Side-chain replacements in a nanobody against a UPF0102 protein

The surface this nanobody covers on the UPF0102 protein E6H06_13790, from Bacteroidota, consists of a helix and its neighboring loops and strands. Hydrophobic and charged side chains lie side by side across it.

Target sequence: MASHNQLGKEAEQMAVNYLVEKGYEILHCNWRYSRYEIDIIGKKNNLLRIIEVKSLKTSDLRYPEESVTRKKFRFLLKAADEFLFQNQQYRHVQFDILSIVLHPEKEPEYFLIEDVFL

Starting nanobody: QLQLVESGGGLVQPGGSLRLSCAASGFPFGFHVMAWVRQPHGKGLEYIAAISPTGATTWYSDSVKGRFTISRDNAKNTLYLQMNSLKPEDTAMYYCAKTTGSDDVTELQGYKGQGTQVTVSS

Predicted complex (target, then binder):
């Protein structure tokens, strides 16, 4: 059963919908090149955004924004640099985290942290 | 708090060279595109070079392309600008900046240092 991949895929679609509502233009979903992976690459206010998406159920949740480690950010940095190398029209980059908290009894909650290295 | 401190400016003859340095602190330097901008006396700010977070990609304005080289050392939180074949037109205050992704340099007010003066004169 591919329930892990199915849940992640659903969360990514929810993320796309939410980000578009918040004014993002989506450039790529699940961007992959060699060993590099980025959940969502988008733009908002002409600024390139590297977006890491996390989904959690309330039963598993302590701190929704806590799930992105320093190792993951170093990986994202190298992936972003490769994207910039391939797309040299961009001379900037910003890293965002979108956490989606799933509830059995109500609508999902969204927590967007823009510019986590500000 | 973000701090950017430029150094290495001075007086140099046309055709000469200078190397500028920018010491960065108060933010995670290696995660940002960094830039050099300059301001000739009585003129606006001009983007001249930018470099990706790891240093793998660089950009140059046409006015300096081929003569200037931007580089960074993330272990030392330092940005560099090697300036060769200097011309009197390069005379300006030079600033290190954390880029905002805009070519409009007015958006750099809170993201640049105090500058270092470069004067190219006979």

All structures and binding effects here are computed, and none has been tested by experiment. Residues are numbered sequentially along each chain, without an antibody numbering scheme.

In the starting model, the nanobody's first binding loop, CDR1, meets target F73, L77, R91, H92 and F117. CDR2 lies along target L77, D81 and Q88, while CDR3 reaches target R91. Each round is compared with the reference, the best design so far, which is initially the starting nanobody. Replacements carry forward only when they yield a new reference.

1. What happens when H32M in CDR1 is combined with T57Q in CDR2? Predicted binding is greatly reduced. In the reference, H32 rests against target F117 and hydrogen-bonds to its backbone, while T57 touches target Q88. Methionine cannot reproduce histidine's hydrogen bonding, and glutamine may be too long, but the variant has no reliable placement and neither replacement can be singled out.

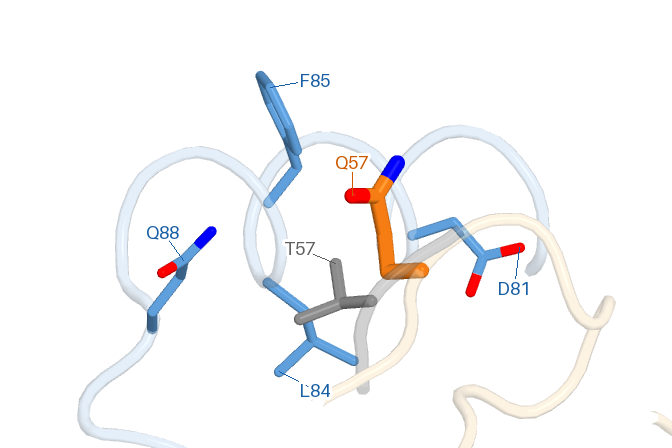
T57Q near target D81, L84, F85 and Q88, with the old side chain gray, the new one orange and target residues blue. Only one of the repeated predictions is pictured each time, with dashes for its possible hydrogen bonds; the discussion ignores those that don't recur across predictions.

2. How does P53V, in CDR2, fare? It comes out far behind in the prediction. P53 lies against target L77, whereas the valine variant finds no convincing fit. Valine is also hydrophobic, so the shape of proline's ring, or its restraint on the backbone, may be what matters.

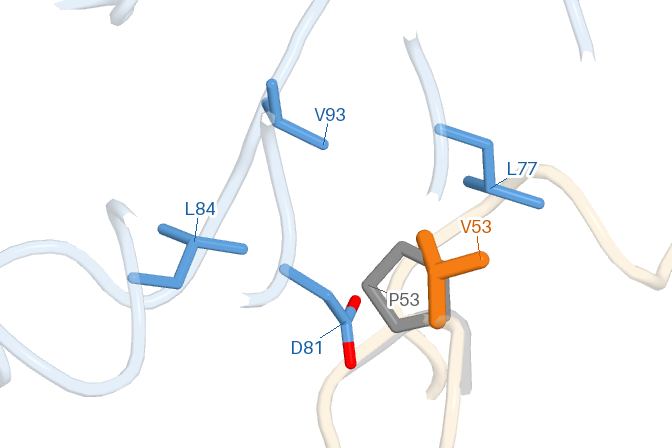
P53V laid onto the reference pose, beside target L77, D81, L84 and V93.

3. What does F31G do in CDR1? It is predicted to destabilize the complex severely. The F31 ring sits among target F73, L77 and F117. Glycine would presumably leave this hydrophobic patch uncovered, and the model no longer places the nanobody with confidence.

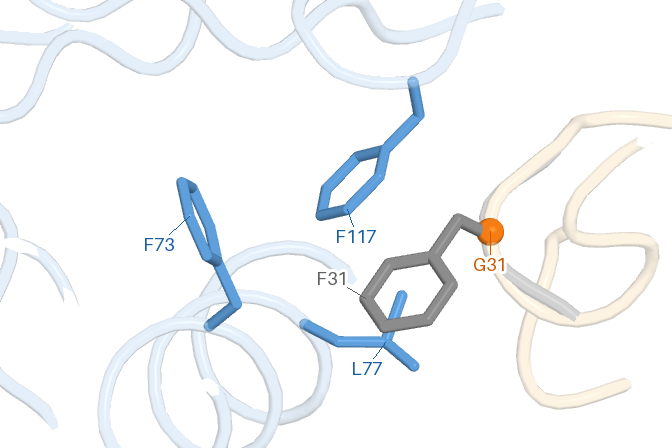
F31G superimposed on the reference pose, with target F73, L77 and F117.

4. And T57G, in CDR2? Predicted binding falls sharply. Threonine touches target Q88, while the glycine variant's contacts cannot be established. Removing the side chain altogether may leave the loop too flexible.

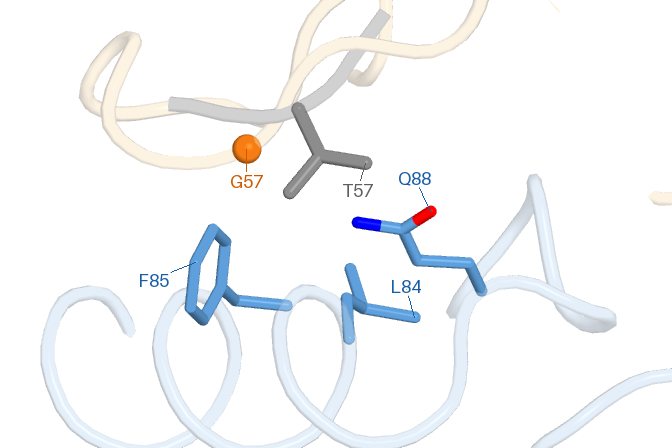
T57G beside target L84, F85 and Q88.

5. What if S52H and W59H put histidines on either side of CDR2? The pair comes out far behind in the prediction, with no dependable bound structure. In the reference, S52 hydrogen-bonds to target D81, and W59 lies against target R91 while bonding to the backbone of Q88. Histidine could be too bulky at the first site and too small at the second, though the effects are not separated.

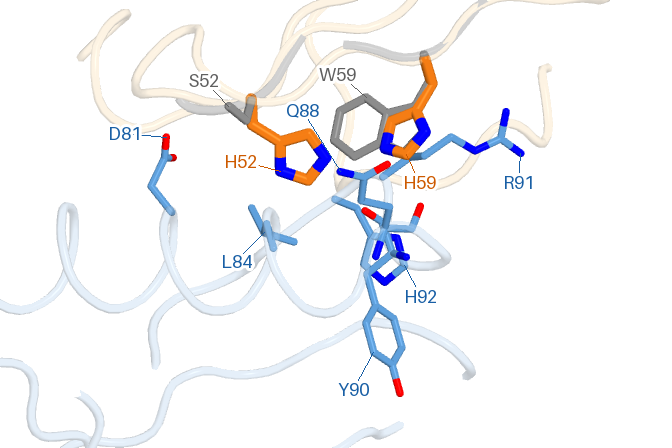
S52H and W59H laid onto the reference pose, near target D81, Q88 and R91.

6. How about P53L together with W59Y? Predicted binding is much reduced. The original rings meet target L77 and R91, respectively, and where their replacements would sit is uncertain. Round 2 suggests that losing proline could be enough, without clearing the tyrosine.

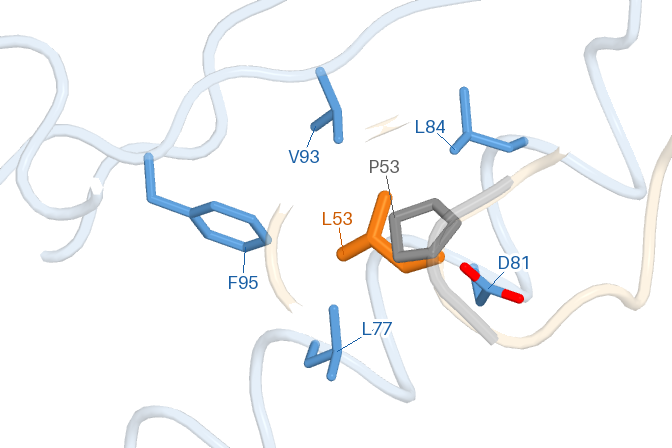
P53L overlaid on the reference pose, with target L77, D81, L84, V93 and F95.

7. What follows from V33Y in CDR1 plus D103Y in CDR3? They are predicted to destabilize the complex strongly. V33 fits against target R91 and H92, and D103 forms a salt bridge with that same arginine. The variant cannot be placed reliably, so crowding at position 33 and the lost charge both remain possible causes.

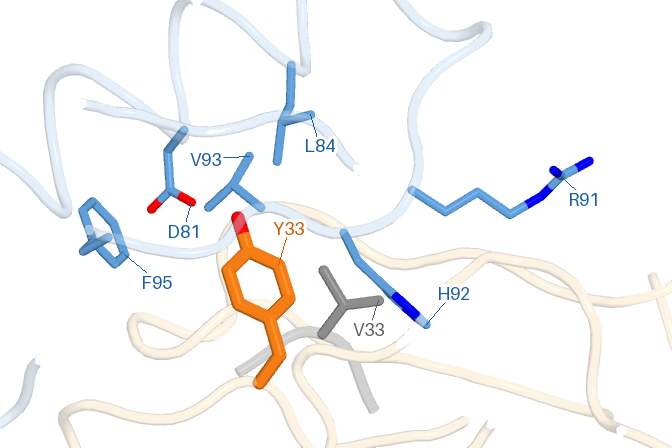
V33Y among target residues including L84, R91, H92 and V93.

8. Where does W59E, just past CDR2, leave the design? Far behind in the prediction, and without a settled orientation. Glutamate could in principle pair with target R91, but charge apparently cannot substitute for the broad ring that tryptophan lays against it.

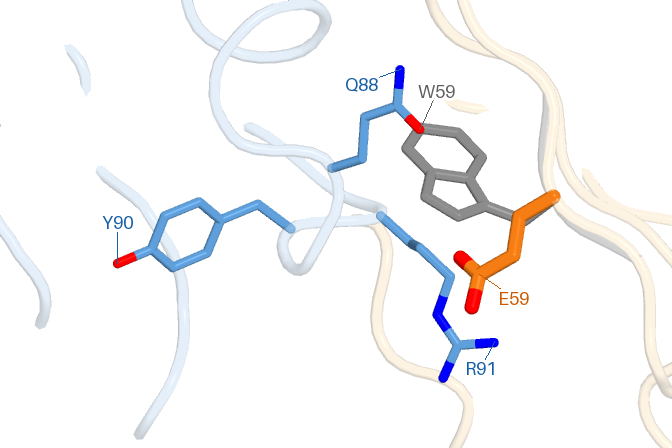
W59E laid onto the reference pose, beside target Q88, Y90 and R91.

9. What does A56K do in CDR2? Predicted binding is improved, and this variant becomes the reference. Alanine only grazes target D81 and F85, whereas lysine lies against F85 and forms a salt bridge with target E82. A hydrocarbon stem with a positive tip seems well suited to an aromatic ring next to an acid.

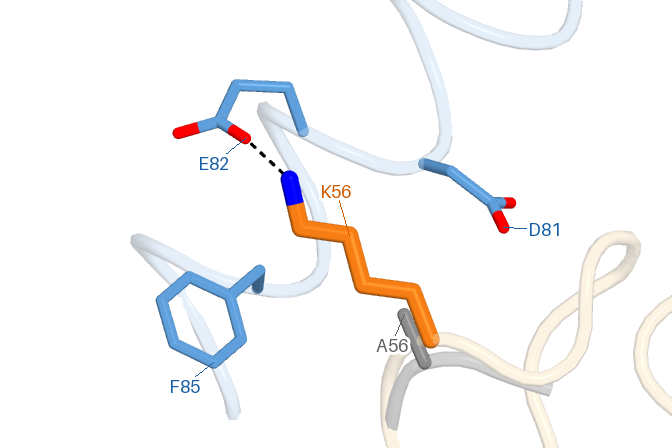
A56K with target D81, E82 and F85.

10. What about K56I at the same position? It comes out far behind in the prediction. Isoleucine cannot keep lysine's salt bridge to target E82, and no trustworthy structure shows whether it reaches F85. Since uncharged alanine allowed a defined complex, branching close to the backbone may be an additional burden.

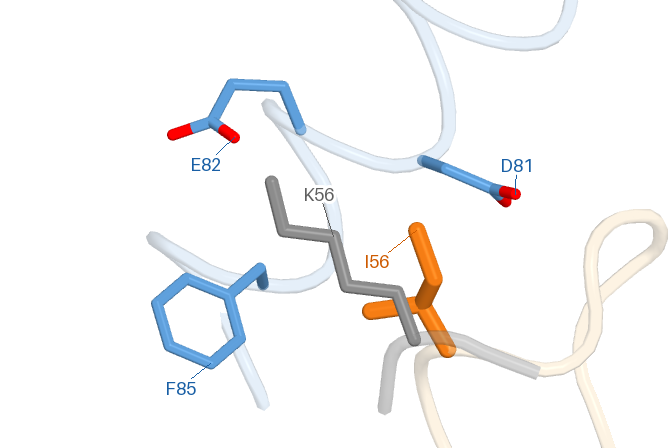
K56I beside target D81, E82 and F85.

11. Does the answer change when W59Q accompanies K56I? No, predicted binding is again greatly reduced. The reference sets K56 against target E82 and F85, and W59 against target R91, while the variant's arrangement is unresolved. K56I is already costly alone, so little can be concluded about glutamine.

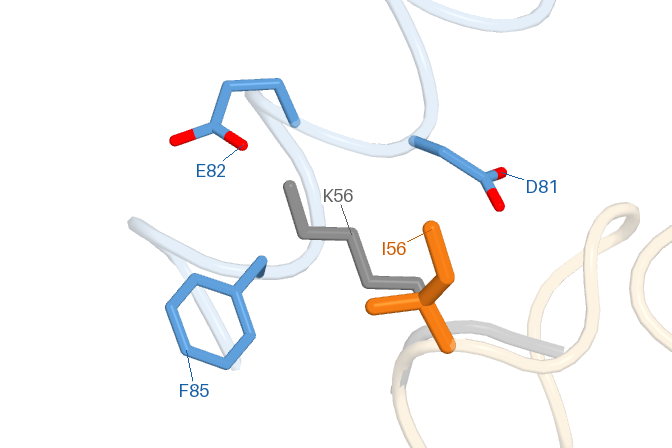
K56I superimposed on the reference pose, with target D81, E82 and F85.

12. How does F31Y fare in CDR1? Predicted binding is essentially unchanged, and the reference keeps phenylalanine. Tyrosine covers the same target residues, F73, L77 and F117. The shared aromatic ring appears to do the work, with no evident benefit from the hydroxyl.

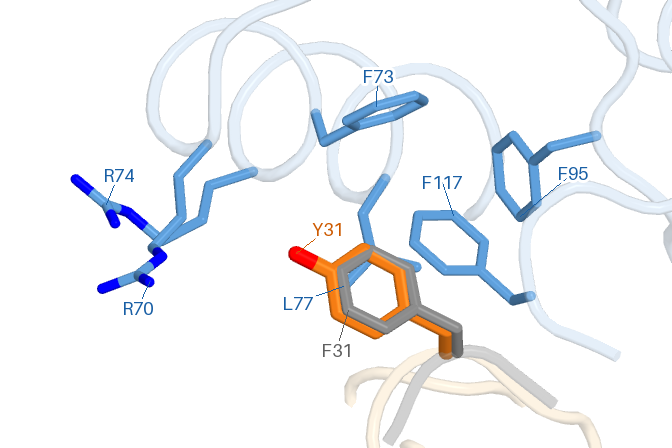
F31Y among target residues including F73, L77 and F117.

13. What does W59Y do by itself? It is predicted to destabilize the complex severely, leaving no clear binding geometry. In this reference, W59 rests on target R91 without its earlier hydrogen bond to Q88. That points to tryptophan's larger ring surface as the likely requirement.

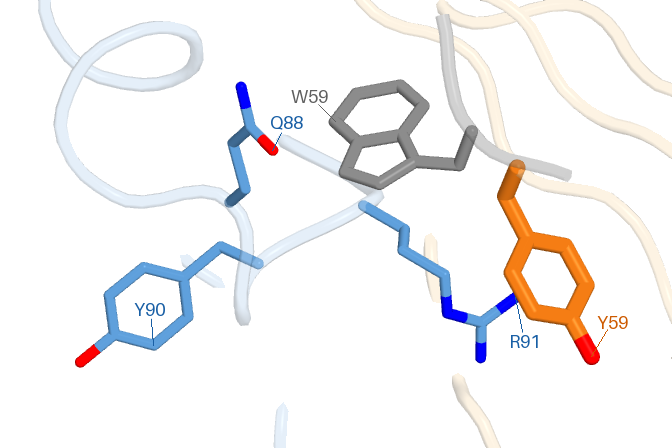
W59Y near target Q88, Y90 and R91.

14. What if CDR3 takes both T99N and D103Y? The pair comes out about level in the prediction and is not carried forward. T99 only brushes target R91 and H92, whereas asparagine hydrogen-bonds to the R91 backbone. At position 103, packing against R91 replaces the salt bridge. Gain and loss may cancel, or both may be small. The result also casts suspicion on V33Y in round 7, although the backgrounds differ.

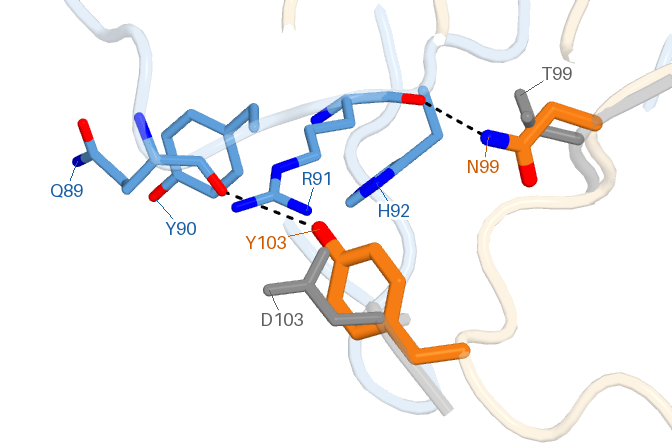
T99N and D103Y with target Q89, Y90, R91 and H92.

15. What is the effect of V33A in CDR1? Predicted binding drops steeply. Valine nestles against target R91 and H92, while the alanine variant has no assured position. Taken with round 7, this suggests a space suited to a medium-sized side chain.

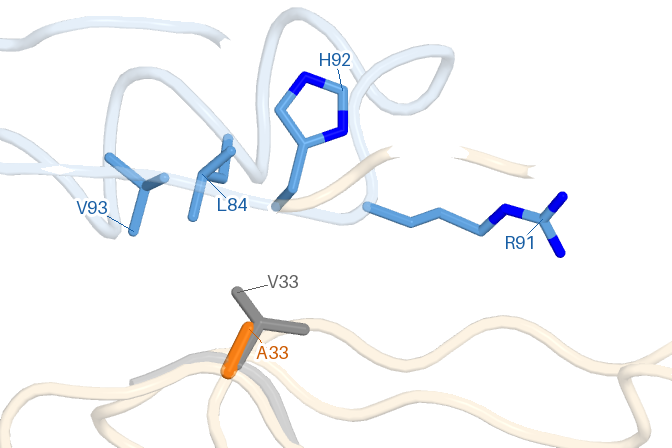
V33A overlaid on the reference pose, near target L84, R91, H92 and V93.

16. And F31V, in the same loop? It comes out far behind in the prediction. Valine still touches target F73 and L77 but loses F117. Nanobody H32 also loses its packing and hydrogen bond with F117, and P53 parts from target L77. An aromatic ring at position 31 thus seems to help seat other parts of the interface.

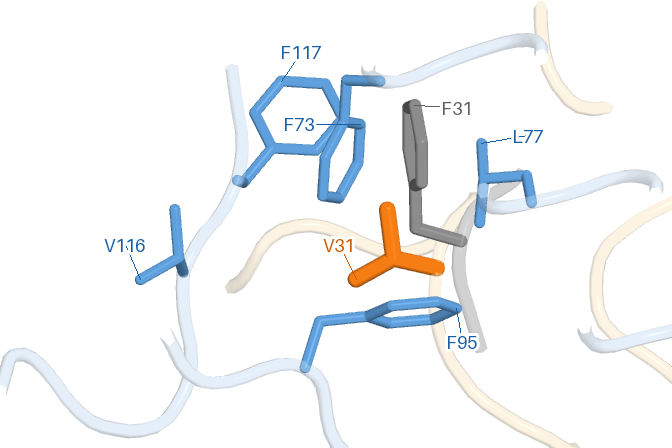
F31V with target F73, L77, F95, V116 and F117.

17. What comes of pairing G30L in CDR1 with T54L in CDR2? Together they are predicted to stabilize the complex, and both enter the reference. L30 rests on target L77, which glycine scarcely reached. L54 gives up threonine's side-chain hydrogen bond to target D81, but keeps the backbone bond and the packing on L77 and D81, and adds contact with K78. The backbone of nanobody K56 also gains a bond to D81. Broader nonpolar coverage of the helix plausibly explains the gain, though neither leucine can be credited alone.

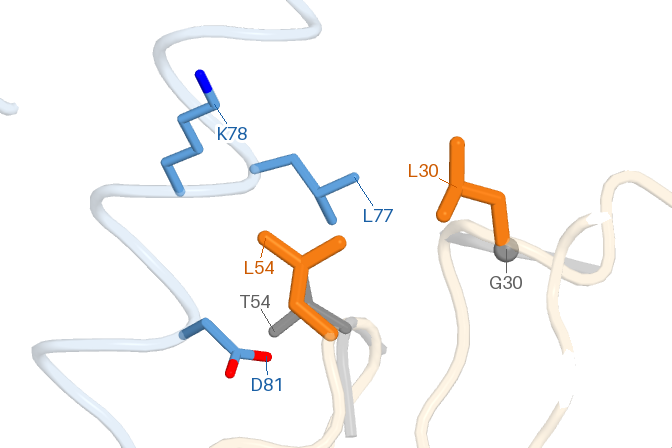
G30L and T54L beside target L77, K78 and D81.

18. How does T57A fare in CDR2? It comes out ahead in the prediction and is kept. In the preceding reference, T57 touches target F85 and Q88 and hydrogen-bonds to the F85 backbone. Alanine instead tucks against L84 and F85. New hydrogen bonds join the nanobody's G55 backbone to target D81, and its T99 to target H92. A methyl group may let the loop settle closer, without glutamine's bulk or glycine's flexibility.

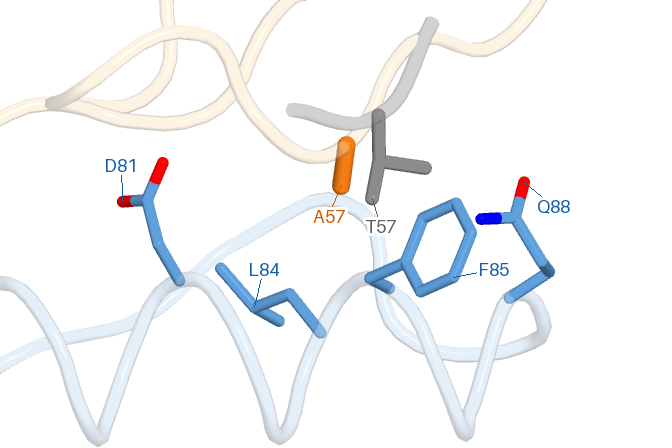
T57A with target D81, L84, F85 and Q88.

The best design of the series carries G30L, T54L, A56K and T57A. It comes out far ahead of the start in the prediction, with a confidently modeled interface.

Final nanobody: QLQLVESGGGLVQPGGSLRLSCAASGFPFLFHVMAWVRQPHGKGLEYIAAISPLGKATWYSDSVKGRFTISRDNAKNTLYLQMNSLKPEDTAMYYCAKTTGSDDVTELQGYKGQGTQVTVSS

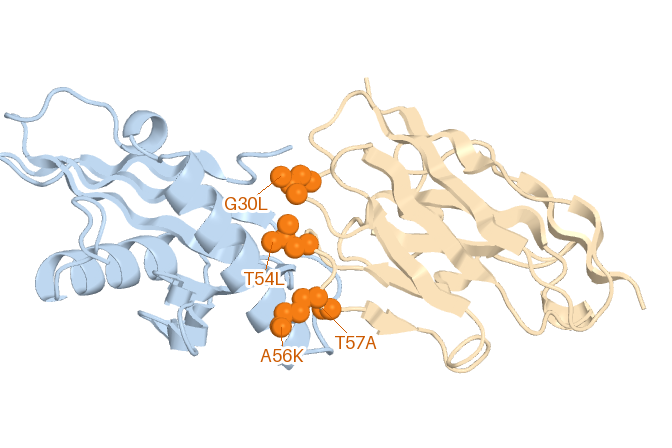
The whole final complex, with the target pale blue, the nanobody pale orange and side chains that differ from the start as orange spheres.

What, then, does this target want from a binder? The predictions favor an aromatic ring at nanobody position 31 over target F73, L77 and F117, with H32 bonding to the F117 backbone. Around target R91, they favor valine at 33 and tryptophan at 59, while positions 99 and 103 allow some joint variation.

Along the helix, they favor proline at 53, the leucine pair at 30 and 54, lysine at 56 reaching target E82, and alanine at 57 against target L84 and F85. Nanobody S52 and the CDR2 backbone supply hydrogen bonds to target D81. The predictions argue against shrinking the side chains at 31, 33 or 59, giving up the proline at 53, or placing isoleucine at 56 or glycine at 57.